# Fitting a minibinder to beta-lactamase HcpC

A tyrosine on a helix near the C-terminus marks this site on the Pasteurellaceae beta-lactamase HcpC. Around it lie a phenylalanine, an isoleucine, cysteines and several charged side chains. The structures and binding changes described here are a computational model's predictions, not observations.

Target sequence: MKLTKTLLTSALLATSIFSFQSTAWADTPKQQFQQAVESYNKRDYQKALKLWLPLAEQGNANTQFNLGNMYYEGKGVKQDYAEAVKWYRKAAEQGKANAQFNLANMYYEGKGVKQDYAEAVKWYRKAAEQGNANAQFYLGVNYYKGQGVKRNLSEAKEWFRKACINGRITESCENFYNLSK

Starting binder: MDETLKIAKIFLKLGLATKEQSKVLEKIAENVKNSKDGKLTEDEEALVLGIYAANPKFQKKIKEELKKE

The tyrosine is Y177. Residues numbered 161 and above belong to the target, and those up to 69 to the binder. The binder docks through its third helix, where A46, L47, L49, I51 and A53 supply nonpolar contacts, E42 and D43 pair with R161, and E45 pairs with R168. Each mutant is built on and compared with the reference, the best design so far.

## 1. D2S, I7M and A54K

D2 and I7 have no steady target contact, while A54, on helix 3, grazes E174. In this mutant, the predicted interaction is strengthened, and all three substitutions enter the reference.

K54 lies against E174 and Y177, forms a salt bridge with E174 and hydrogen-bonds to N178. Lysine's long, charge-tipped chain suits these neighbours and is the likeliest cause, though it is not tested alone.

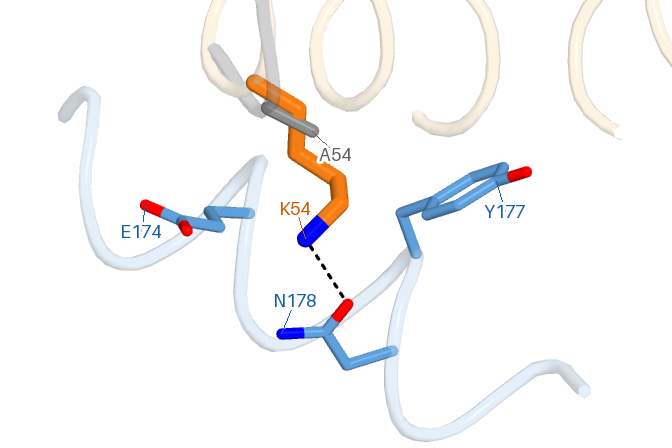
A54K beside E174, Y177 and N178, with the old side chain gray, the new one orange and target residues blue. In every panel, a dashed line is a polar contact in that particular model; the text counts only contacts that most of the models share.

## 2. Q21H and A46P

Q21, on helix 2, brushes Y177, and A46 rests on I165 and F176. Predicted affinity is severely compromised.

H21 packs against Y177 and P46 adds C164, but D43 loses its salt bridge to R161. Proline lacks the backbone hydrogen a helix needs, so it may distort the docking helix.

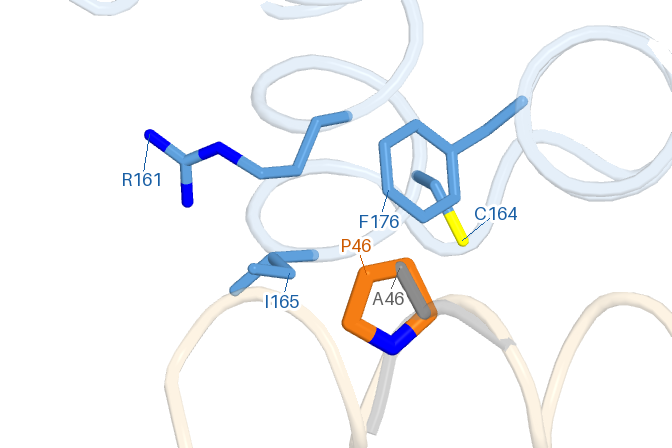
A46P with target residues R161, C164, I165 and F176.

## 3. D43E, E45K and A46Y

D43 touches R161 and F176, E45 touches I165 and R168, and A46 sits on I165 and F176. Following these substitutions, the binder is expected to bind far more weakly.

The pose shifts: E43 pairs with R168, K45 with E174, and Y46 lies on R168 and C173. The L47–Y177, L49–R168 and K54–N178 contacts disappear. Tyrosine's bulk and the charge reversal could each displace the helix.

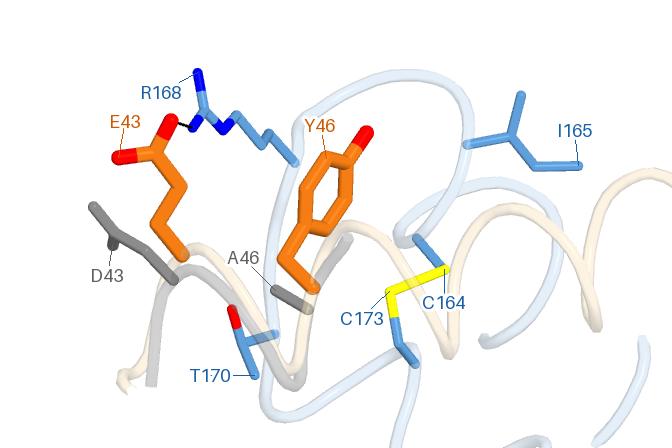
A46Y and D43E near C164, I165, R168, T170 and C173, with the old binder laid onto the new pose.

## 4. L40P and F58Y

Neither L40, in the loop before helix 3, nor F58, on helix 4, steadily touches the target. The computed affinity exceeds that of the reference, so both substitutions are carried forward.

The new residues also stay clear of the target, and E45 loses its packing on I165. Contacts do not explain the gain, though proline might stiffen the loop.

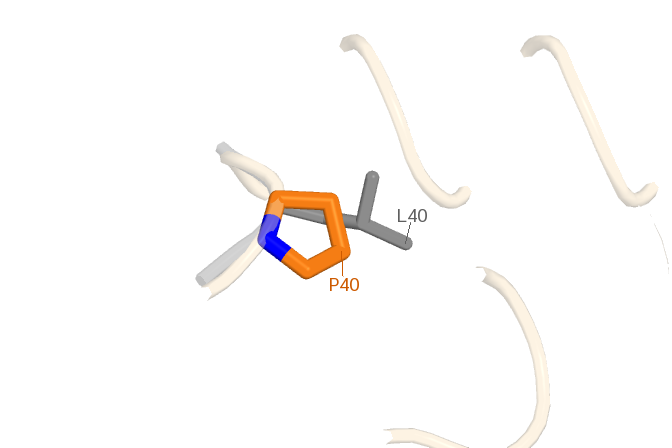
L40P, with no target residue close enough to draw.

## 5. G15K, K54L and K67E

G15 and K67 make no lasting contact, whereas K54 engages E174, Y177 and N178. The modelled interaction is roughly preserved, and the reference stays.

L54 keeps the packing on E174 and Y177 without the polar bonds, and the binder's V24 settles against Y177. Packing may therefore matter more than charge at position 54, unless other changes compensate.

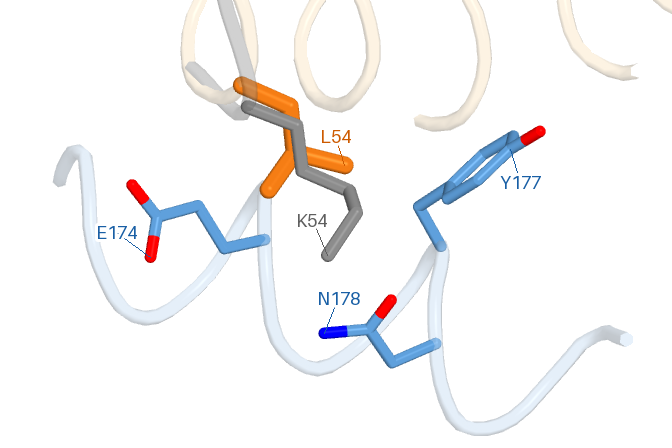
K54L with target residues E174, Y177 and N178.

## 6. T4V and E69L

T4, on helix 1, and the terminal E69 have no steady partner on the target. Predicted affinity is essentially unaltered, and neither substitution is kept.

V4 only skims R168 and L69 remains free, consistent with peripheral positions.

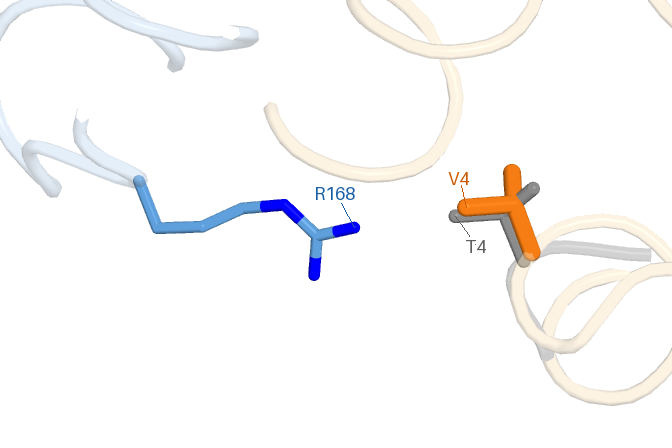
T4V near the target's R168.

## 7. L16E, K19E and V48I

Loop residue L16, K19 on helix 2 and V48 on helix 3 all lack stable target contacts. This mutant is predicted to bind more weakly.

The replacements make none either, although the binder's E20 now packs against K181. The interface offers no explanation, and the cost may lie within the binder's fold.

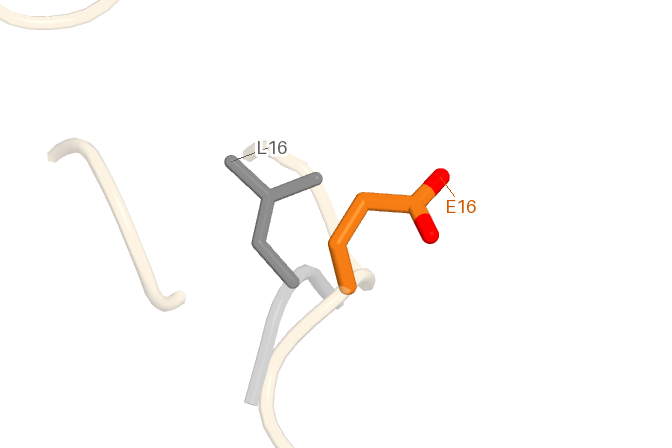
L16E, with no target residue within drawing range.

## 8. T4V and F11M

T4 and F11 are helix 1 residues without steady target contacts. The computed affinity trails that of the reference.

V4 grazes R168, E45 regains I165 and A46 adds C164, none of which explains a loss. Since T4V appears harmless in mutant 6, suspicion falls on F11M, which may remove an aromatic ring supporting the fold.

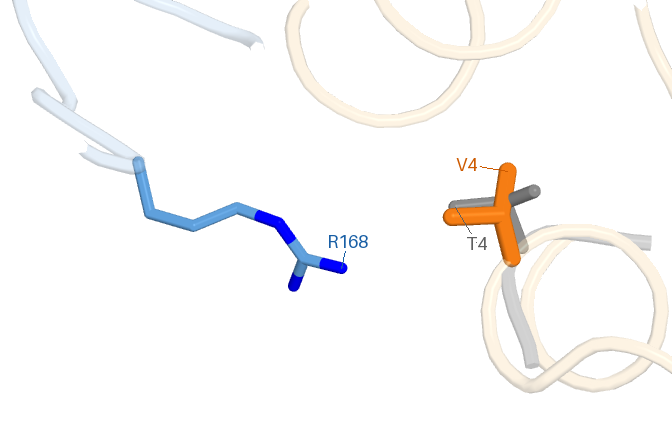
T4V beside the target's R168.

## 9. T4V and L14Y

L14, like T4, sits on helix 1 without engaging the target. The predicted interaction is about as strong as before, leaving the reference unchanged.

Neither new side chain makes a steady contact. E45 recovers its packing on I165 and its salt bridge to R168, which suggests these contacts add little.

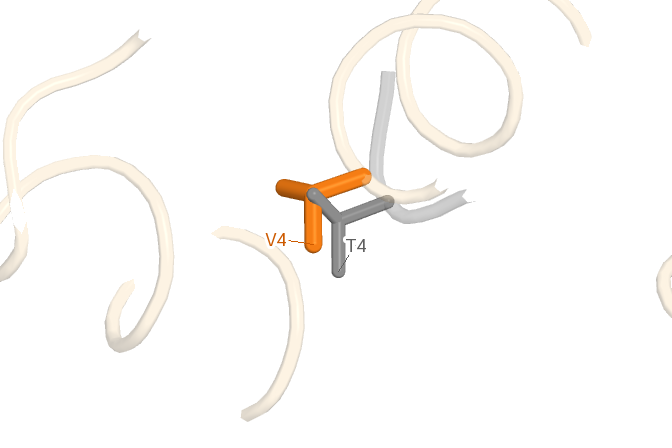
T4V, with no target residue near enough to show.

## 10. E20D, V24I and L49V

On helix 2, E20 lightly touches Y177 and K181, and V24 brushes Y177. L49 packs against C164, R168 and C173. Modelled affinity is badly compromised.

No reliable pose emerges, so there are no new contacts to read. Valine is shorter than leucine and less suited to helices, and may fail to cover the cysteines. The helix 2 substitutions could also contribute.

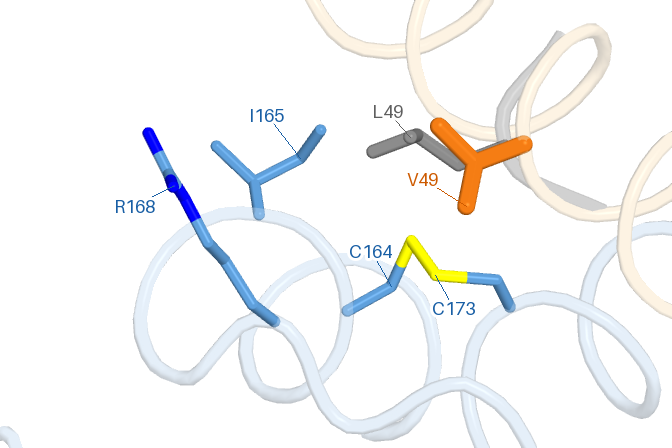
L49V with target residues C164, I165, R168 and C173.

## 11. E20R and A46F

E20 lies at the edge of Y177 and K181, and A46 fits against I165 and F176. The binder is now expected to bind much more weakly.

The model cannot place it confidently. Phenylalanine may overfill the space alanine occupies, and arginine would bring a positive charge toward K181.

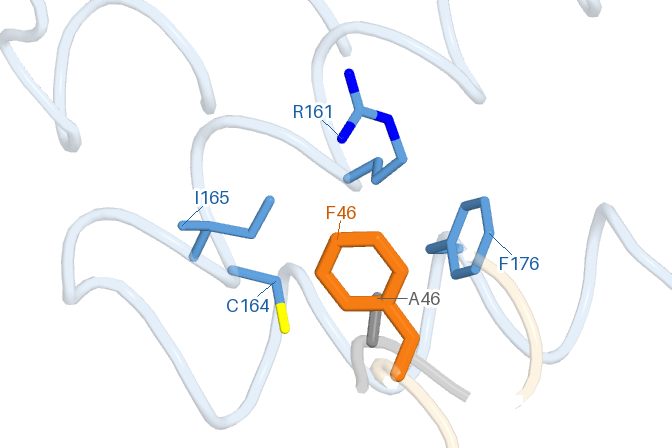
A46F with target residues R161, C164, I165 and F176.

## 12. I51W and K54A

Both I51 and K54 lean on Y177, and K54 also bonds to E174 and N178. The predicted affinity falls far below that of the reference.

The docking becomes uncertain. The starting design docks with alanine at 54, so the bulky tryptophan, perhaps crowding Y177, is a plausible additional cause.

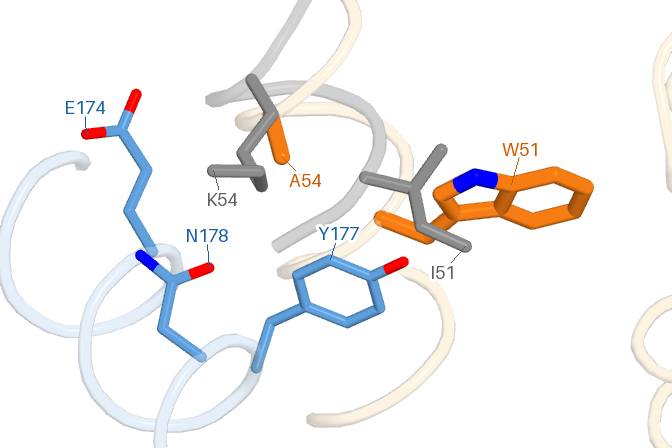
K54A and I51W with target residues E174, Y177 and N178.

## 13. E3R and E20T

E3, on helix 1, grazes R168, while E20 grazes Y177 and K181. In this mutant, the computed interaction is greatly weakened.

R3 has no steady contact, and T20 keeps only a light touch on Y177. Such small contact changes hardly explain the drop, but both substitutions remove a negative charge near a positive target residue, so longer-range attraction may matter.

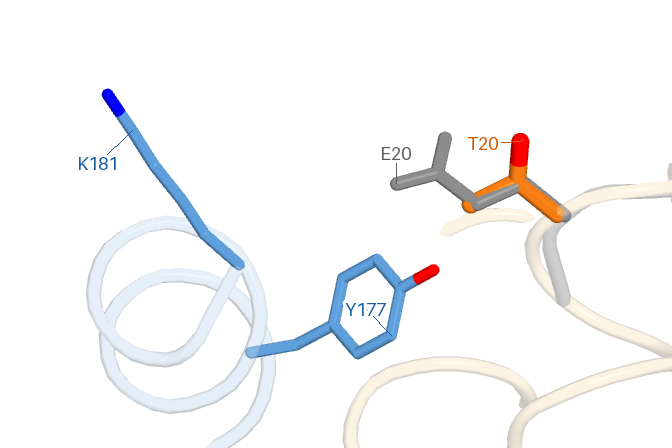
E20T with target residues Y177 and K181.

## 14. E3K, E20M and A53E

E3 and E20 border R168 and K181 respectively, and A53 sits against T170 and E174. Predicted affinity is heavily compromised.

No dependable pose is found. The same peripheral acids are gone, and a glutamate at 53 would probably repel E174.

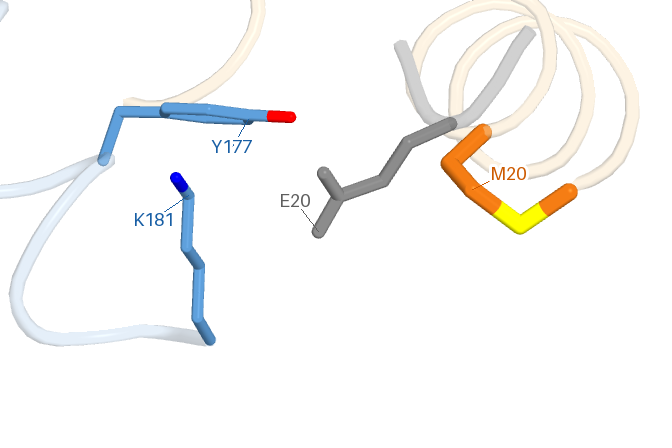
E20M near Y177 and K181, with the mutant laid onto the earlier design's pose.

## 15. A46L and L47N

A46 contacts I165 and F176, and L47 spans F176 and Y177. Following these substitutions, modelled binding is far weaker.

The binder's placement is unresolved. Leucine may be too large at 46, while polar asparagine is a poor substitute against aromatic rings.

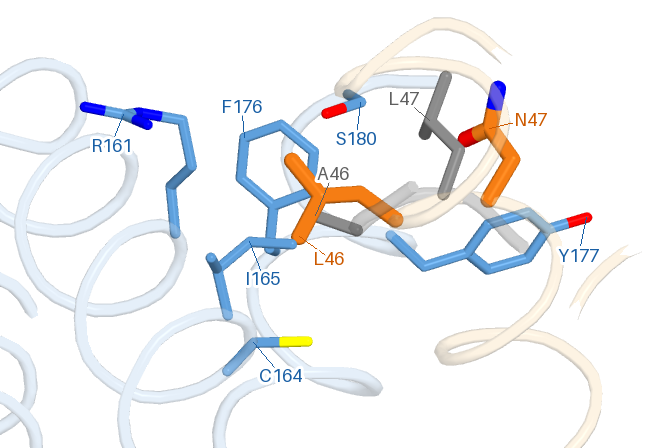
A46L and L47N with target residues R161, C164, I165, F176, Y177 and S180.

## 16. E20F and K54A

E20 skims Y177 and K181, and K54 reaches E174, Y177 and N178. The expected affinity trails the reference by a wide margin.

Again the pose is not trustworthy. Alanine gives up the reach that lysine and leucine share. Every mutant replacing E20 also fares badly, even with aspartate, so its length may matter alongside its charge, though it never changes alone.

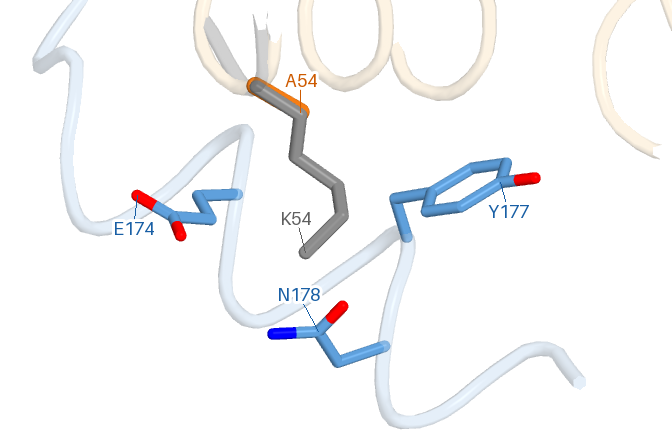
K54A near E174, Y177 and N178, with the mutant laid onto the earlier design's pose.

## 17. L47V and A53Y

L47 covers F176 and Y177, and A53 meets T170 and E174. The predicted interaction is sharply weakened.

V47 still touches both rings. Y53 packs on T170, C173 and E174 and hydrogen-bonds to the backbone of R168. These additions do not explain the loss; tyrosine may hold the helix away, or valine may pack less closely.

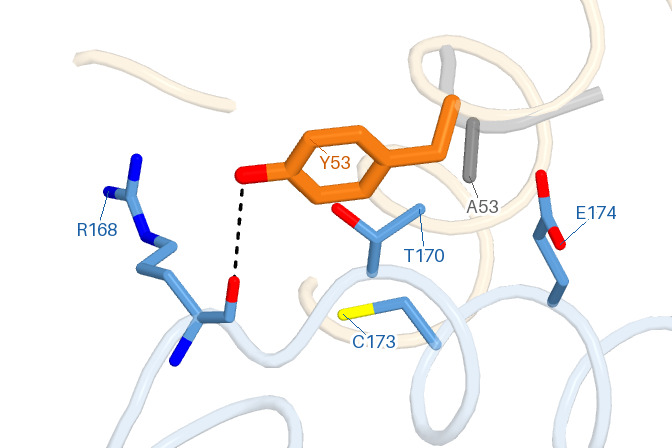
A53Y with target residues R168, T170, C173 and E174.

## What the target wants

The best design is mutant 4, which carries D2S, I7M, L40P, A54K and F58Y. It has a confidently modelled interface and is predicted to bind far better than the start.

Final binder: MSETLKMAKIFLKLGLATKEQSKVLEKIAENVKNSKDGKPTEDEEALVLGIYAKNPKYQKKIKEELKKE

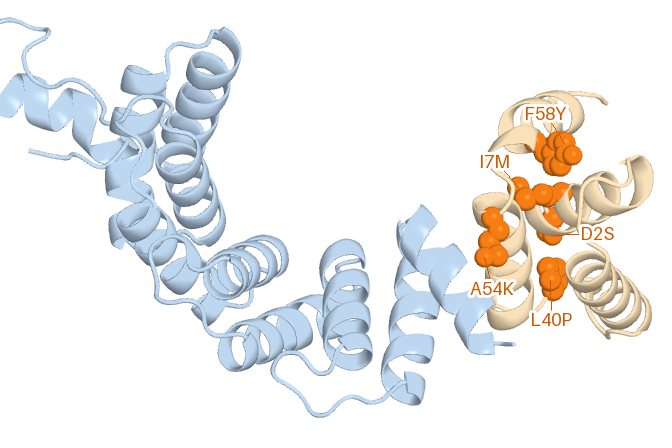
The final complex, with the target pale blue, the binder pale orange and side chains that differ from the start as orange spheres.

The predictions favor an intact helix 3 with acids at 42 and 43 facing R161, and small alanines at 46, against I165 and F176, and at 53, against T170 and E174. They favor leucine at 47 on F176 and Y177, leucine at 49 over C164, R168 and C173, and isoleucine at 51 on Y177. Position 54 appears to need enough length to reach E174 and Y177, with lysine adding polar bonds and leucine apparently tolerated.

They disfavor proline at 46, bulk at 46, 51 or 53, shorter side chains at 47 or 49, and replacing the peripheral glutamates E3 and E20. Because every mutant combines substitutions, these preferences remain inferences about individual positions.